A binder that settles on the open face of a β-sheet must solve two chemical problems at once. It has to cover exposed nonpolar side chains, and it has to accommodate the charged groups standing among them, which give up some of their water when the complex forms. The site considered here, on an HPF/RaiA family ribosome-associated protein from a Gemmatimonadales bacterium, presents just such a mixture of acids, bases and hydrophobic residues. The binder is a nanobody (VHH).

Target sequence: MQIQINTDSHIDANPDLRTSVEAAVAGTLGRFGERVTRIEVHLSDVNAQKGGRDIRCVMEARVAGLQPIMVDELARDVEVAVREAAGKMERALETRLGKLGRR

Starting nanobody sequence: DVQLVESGGGLVQPGGSLRLSCAASESTISDYFMAWYRQGPGEQRELVAVINEDGNTLYADSVKGRFTISRDNAKNMVYLLMSNLRPEDTAVYYCNRLDGEPWGQGTQVTVSS

The predicted pose of the binder on its target:
């Protein structure tokens, strides 16, 4: 399972942040690795010009043989936004893959 | 640097439709996630819709089933088809790359009797 991370200019994408995001995504979604080929994470500070701290995480999962799933979450910081988006994605993947009755 | 110009806004009655356009120049947008945002009076800018490079989409719950984002990479264009418009859809609408800056001027949509 490939994990790609993109950030806007207001988010410091230092190595510690990238490692933390990768760990959160792999920890929540890693069990889907047979079917999920790529997770793409987009992080932006939607209130940077107002001095706010609203972080949006848009997360896309590419699922083998199915259309991709996208979710988003808004939170006060990157860690929360990523954790919440990954949880939403987990529930979406469980629903999508459970409905197919896969073994 | 990508330059983006929004157009197609206007005054419309509730239940009406509008199609917003986003013209990109200086660079192609084919490899980017593109998005529409909106900002109502006294409100924060909110995400309305996202379209990835392959045409897969995400919508805010408030617009699901009523709005459709699309792209035409050959024309370097992104669109937002808005149907069954409501007064609460009144806002300035902005197009951008999902993680992009700066913001354009936007296009005003007003839904009023």
């Amino acid at each position: 399972m490939q994990i790609q991370i993109n950030t806007d200019s207001h988010i410091d994408a230092n190595p510690d942040l990238r490692t933390s995001v990768e760990a959160a995504v792999a920890g929540t979604l890693g069990r889907f690795g047979e079917r999920v080929t790529r997770i793409e994470v987009h992080l932006s500070d939607v209130n940077a010009q107002k001095g706010g701290r609203d972080i949006r995480c848009v997360m896309e999962a590419r699922v083998a043989g199915l259309q991709p799933i996208m979710v988003d979450e808004l939170a006060r910081d990157v860690e929360v936004a990523v954790r919440e988006a990954a949880g939403k994605m987990e529930r979406a993947l469980e629903t999508r893959l459970g409905k197919l009755g896969r073994r | 640097d990508v330059q983006l110009v929004e157009s197609g806004g206007g005054l419309v009655q509730p239940g009406g439709s509008l199609r917003l356009s986003c013209a990109a120049s200086e660079s192609t947008i084919s490899d980017y996630f593109m998005a529409w945002y909106r900002q109502g009076p006294g409100e924060q800018r909110e995400l309305v819709a996202v379209i990835n490079e392959d045409g897969n989409t995400l919508y805010a719950d408030s617009v699901k089933g009523r709005f459709t984002i699309s792209r035409d990479n050959a024309k370097n264009m992104v669109y937002l088809l808005m149907s069954n418009l409501r007064p609460e859809d009144t806002a300035v609408y902005y197009c951008n790359r999902l993680d992009g800056e700066p913001w354009g001027q936007g296009t005003q949509v007003t839904v009023s009797s």

Residues are numbered sequentially along each chain, not by an antibody numbering scheme. All structures, and all verdicts on whether binding is gained, lost or kept, come from computation rather than measurement.

In the starting model, the nanobody's CDR1 lies over the target's strands, CDR2 reaches the region around target R62 and M70, and CDR3 lies near target H42 and the loop containing H10. Framework residues Q44 and L47 rest on target N47 and R56, respectively. Each mutant is built from the baseline, meaning the best design so far, and compared with it.

The first mutant is N52->H, in CDR2, where the binder's asparagine forms a hydrogen bond with target E60. With this substitution introduced, the predicted affinity falls sharply. The mutant cannot be placed on the target with confidence, so its contacts are unknown. Histidine can also donate a hydrogen bond, which suggests that the trouble lies in the size or geometry of its ring.

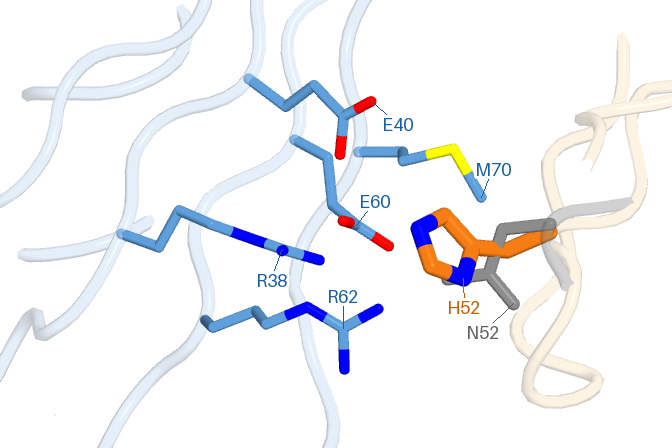
N52->H overlaid on the earlier pose near target E60, R62 and M70, with the old side chain in gray, the new one in orange and target residues in blue. These views use one predicted model apiece and draw its polar contacts as dashes; the discussion ignores those that don't recur across predictions.

Also in CDR2, binder L58 lies against target M70, V71 and D72. When L58->N is tried, modelled binding drops, and no dependable complex emerges. Asparagine is close to leucine in size but ends in a polar amide, probably a poor cover for this largely nonpolar stretch of strand.

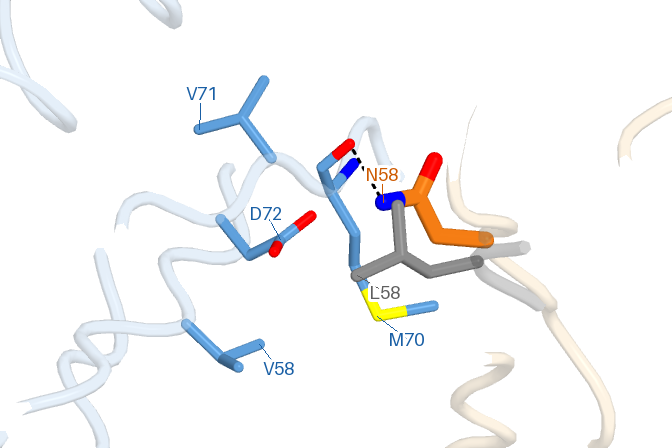
L58->N beside target V58, M70, V71 and D72.

The substitution L98->F alters a CDR3 leucine that rests on target H42 and V58. Against the baseline, the mutant is predicted to be much weaker, and its position on the target is uncertain. Both side chains are hydrophobic, so shape is the likelier cause: a broad, rigid ring may not fit where a branched aliphatic group does.

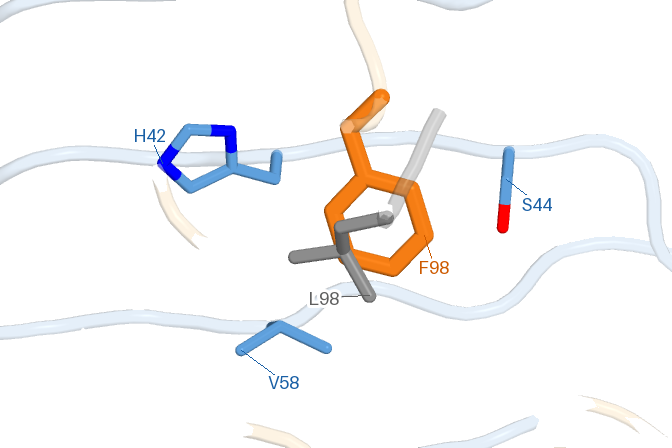
L98->F with target H42, S44 and V58.

N52->L returns to the binder asparagine that bonds to target E60. The model indicates a greatly weakened interface and offers no reliable arrangement of the two chains. Leucine would put a nonpolar group beside a carboxylate. Taken with the histidine result, this suggests that the position favors a side chain that is both compact and polar.

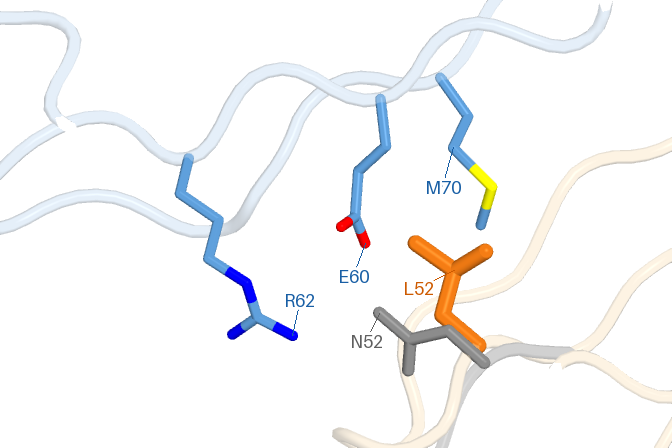
N52->L superimposed on the earlier pose, near target E60, R62 and M70.

Binder N56, in CDR2, touches P68 in a target loop. With N56->R in place, computed affinity declines, and the docking becomes too uncertain to assign contacts. A long, charged side chain may be unable to reproduce the close fit of a short amide against this loop.

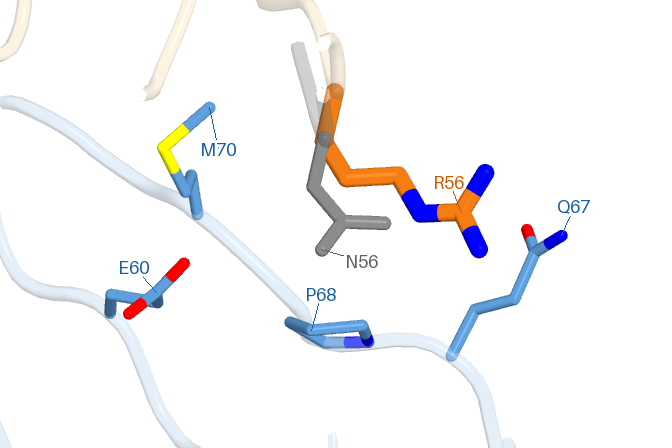
N56->R near target E60, Q67, P68 and M70.

L58->D puts an acid in place of the binder leucine that covers target M70, V71 and D72. Binding drops steeply in the model, which finds no convincing way to seat the mutant. Aspartate removes the hydrophobic contact and would bring a negative charge near target D72, a plausible reason why it fares worse than asparagine.

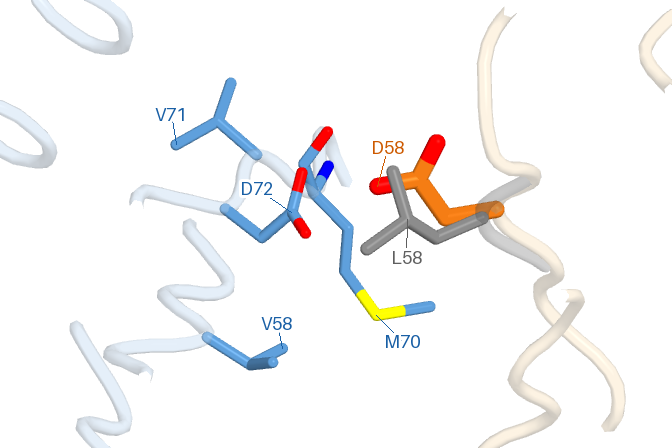
L58->D overlaid on the earlier pose beside target V58, M70, V71 and D72.

L58->A trims the same leucine, on the same three target residues, to a methyl group. The prediction is weaker than for the baseline, with no well-defined binding mode. Since alanine adds neither charge nor polarity, the loss implies that the leucine's nonpolar bulk is itself useful.

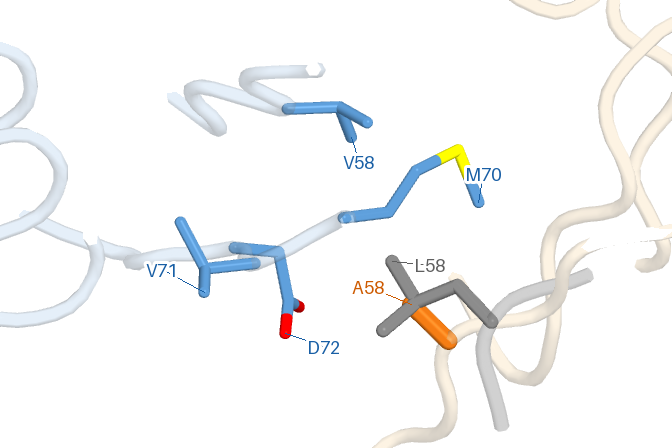
L58->A with target V58, M70, V71 and D72.

In L58->P, the leucine lying along target M70 to D72 gives way to a residue whose ring closes onto the backbone. The modelled interface is severely weakened, and the pose is unresolved. Proline has less reach than leucine, lacks a backbone NH and restricts the main chain, so it may distort the binder as well as give up contact.

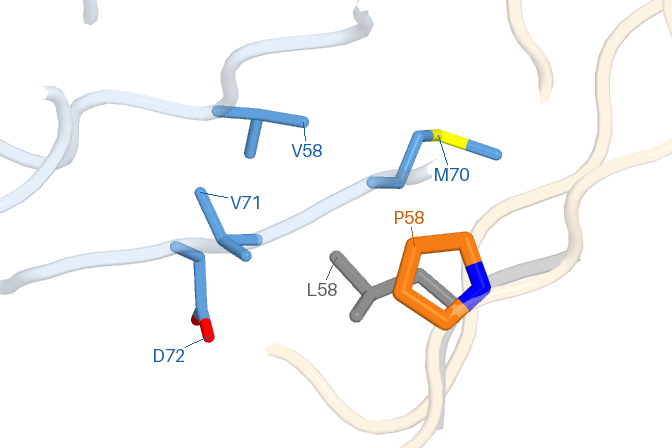
L58->P superimposed on the earlier pose, with target V58, M70, V71 and D72.

L58->K offers that stretch of target, including the acidic D72, a long basic side chain in place of leucine. Predicted affinity falls a long way, again without a trustworthy complex. Any attraction to D72 apparently fails to repay the loss of branched hydrophobic surface. None of these substitutions at binder position 58 is kept, and the starting design is still the baseline.

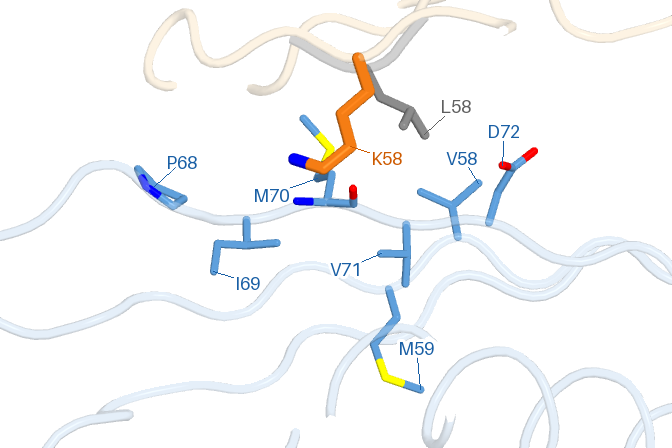
L58->K overlaid on the earlier pose, near target V58 and the segment from P68 to D72.

In CDR3, binder D99 only grazes target N6, T7, D8 and H42. When D99->E is tried, computed binding rises. The glutamate sits against all four residues and forms a hydrogen bond with H42. The charge is unchanged, so the gain most likely comes from the extra methylene, which carries the carboxylate within reach of its partner. This mutant becomes the baseline.

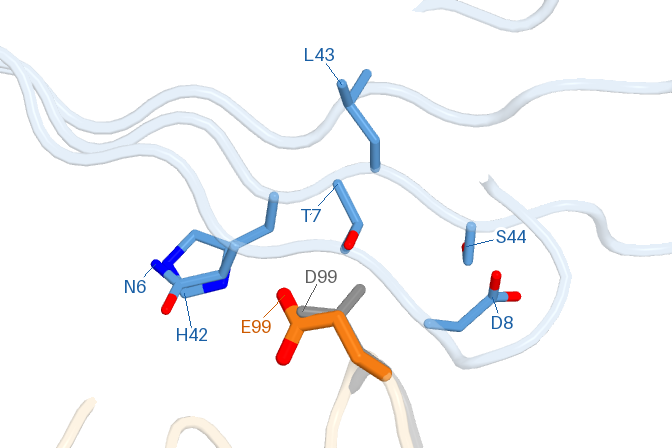
D99->E among target N6, T7, D8, H42, L43 and S44.

In this baseline, binder E101 of CDR3 lies against target H10 and hydrogen-bonds to it, while sitting close to the like charge of target D8. E101->N is predicted to be far weaker by comparison, and its placement cannot be trusted. Removing the charge should relieve repulsion from D8, but the shorter, neutral side chain probably loses a more valuable interaction with H10.

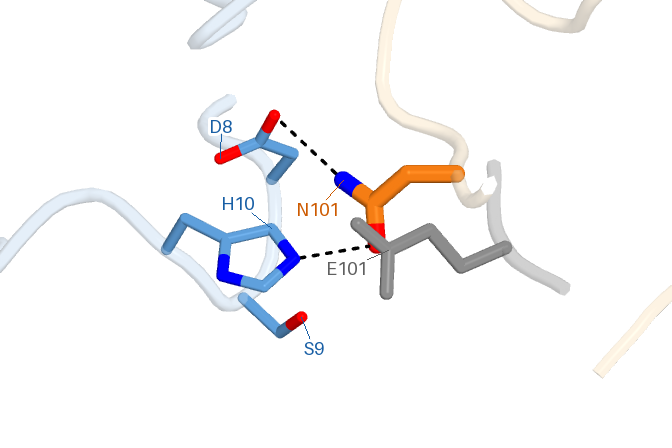
E101->N beside target D8, S9 and H10.

F33->L changes the CDR1 residue whose ring spreads over target E40, H42, E60 and M70. According to the model, the interface weakens greatly, and no clear bound arrangement remains. Leucine keeps the hydrophobic character but lacks the flat aromatic face, which seems to be needed to span these side chains.

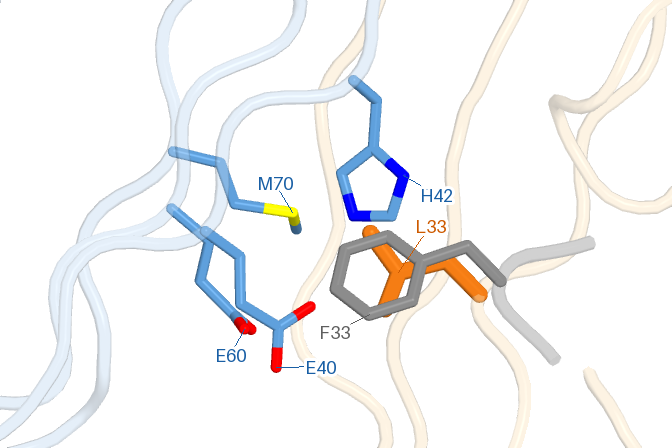
F33->L with target E40, H42, E60 and M70.

Binder N56 now hydrogen-bonds to the backbone of target P68 and touches both P68 and M70. With N56->M introduced, the expected affinity falls. Methionine lies against target Q67 and P68, but the hydrogen bond and the M70 contact are gone. As with arginine, a longer side chain appears to be a poor exchange for the short amide, and N56 is retained.

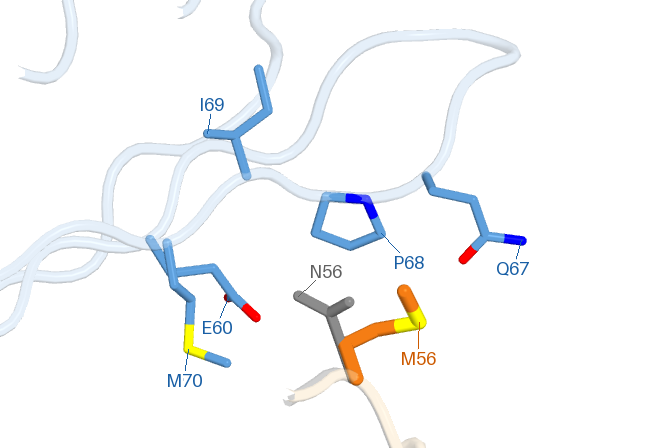
N56->M near target E60, Q67, P68 and M70.

E53->R reverses a charge in CDR2, where the binder's glutamate forms salt bridges with target R38 and R62 but lies close to target E40. On trying it, modelled binding rises. The arginine pairs with E40, although it now has the like charge of R38 nearby, and binder N52 gains a contact with target M70. A tally of charge pairs would not anticipate this result. The E40 pairing may have better geometry, or the loop may settle more closely, but the contacts do not decide the matter. R53 joins E99 in the baseline.

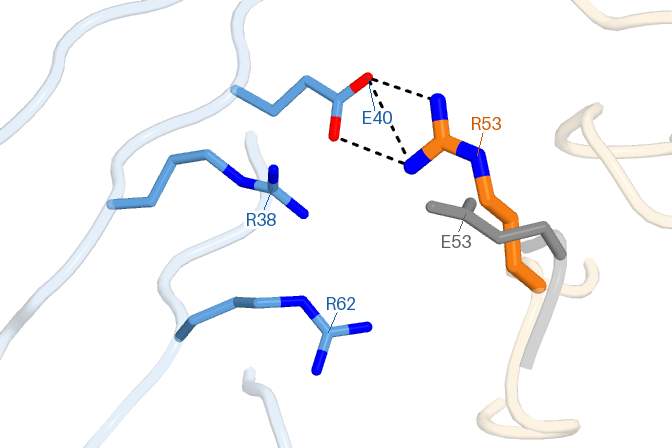
E53->R among target R38, E40 and R62.

N52->D replaces the binder amide, which bonds to target E60 and now touches M70, with a carboxylate of nearly identical shape. Relative to the baseline, the prediction is stronger. The aspartate gives up the hydrogen bond and lies against the like-charged E60, but it forms a salt bridge with target R62. Elsewhere, binder V50 gains contact with target M70, and binder E101 with target H10.

The E60 hydrogen bond is evidently dispensable here. Unlike histidine or leucine, aspartate keeps a compact polar shape, and it plausibly takes over the pairing with R62 that binder E53 once supplied. It is tested only alongside R53 and E99, so its benefit may depend on them. D52 is carried forward.

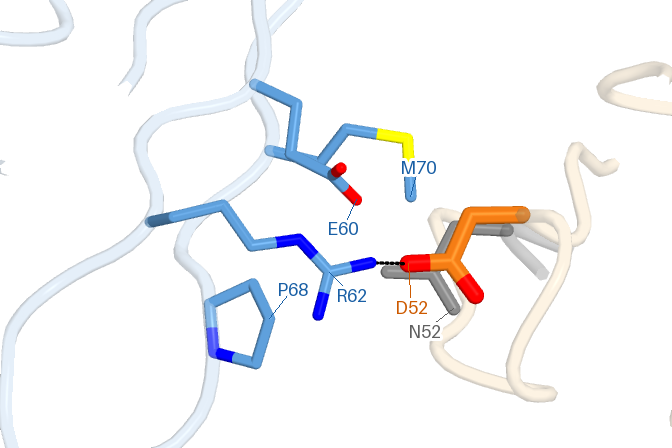
N52->D with target E60, R62, P68 and M70.

F33->W enlarges the binder ring that covers target E40, H42, E60 and M70. The model finds the interface weakened. Tryptophan touches the same target residues, but binder E99 loses its contact with target N6, hinting that the larger ring shifts the fit nearby. The predicted loss is smaller than that seen with leucine on an earlier baseline, consistent with a site that prefers an aromatic ring of phenylalanine's size. F33 stays.

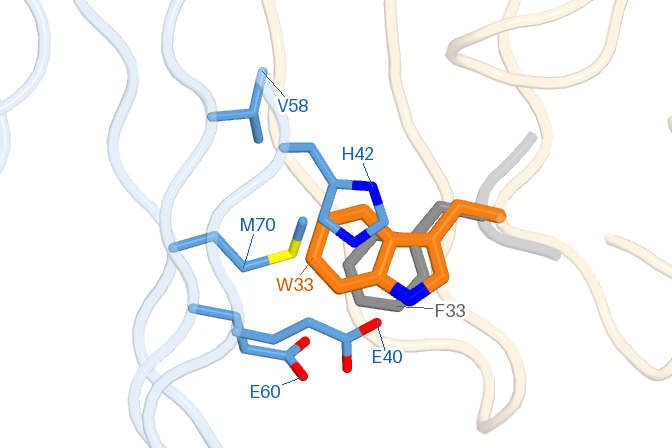
F33->W over target E40, H42, V58, E60 and M70.

The best design overall is therefore N52->D/E53->R/D99->E. It is predicted to bind far better than the starting nanobody, and its interface is modelled with confidence.

Final nanobody sequence: DVQLVESGGGLVQPGGSLRLSCAASESTISDYFMAWYRQGPGEQRELVAVIDRDGNTLYADSVKGRFTISRDNAKNMVYLLMSNLRPEDTAVYYCNRLEGEPWGQGTQVTVSS

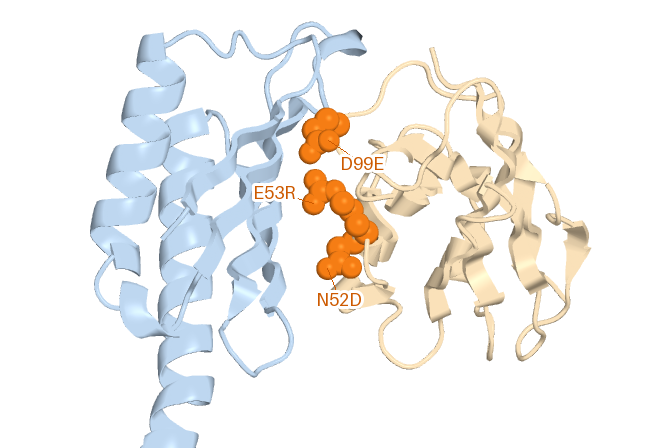
The final complex, with the target in pale blue, the binder in pale orange and the side chains that differ from the start as orange spheres.

For this target, the predictions favor a closely fitted hydrophobic center. The binder's contribution is phenylalanine at 33 over target E40, H42, E60 and M70, leucine at 58 along target M70 to D72, and leucine at 98 on target H42 and V58. Binder V50, Q44 and L47 add contacts, though their importance is untested.

Around that center, the predictions favor polar groups of the right length. In CDR2, these are a compact aspartate at 52 paired with target R62, which the unvaried binder D54 also engages, an arginine at 53 paired with target E40, and an asparagine at 56 against target P68. In CDR3, glutamates at 99 and 101 reach target H42 and H10, respectively.

The models disfavor bulky or nonpolar residues at binder position 52, long side chains at 56, and polar, charged, small or proline residues at 58. They also argue against resizing the hydrophobic groups at 33 and 98, or exchanging the acid at 101 for a shorter amide. A nearby like charge, however, is no reason by itself to reject a residue, since both D52 and R53 accept one while gaining a salt bridge, and both improve predicted binding.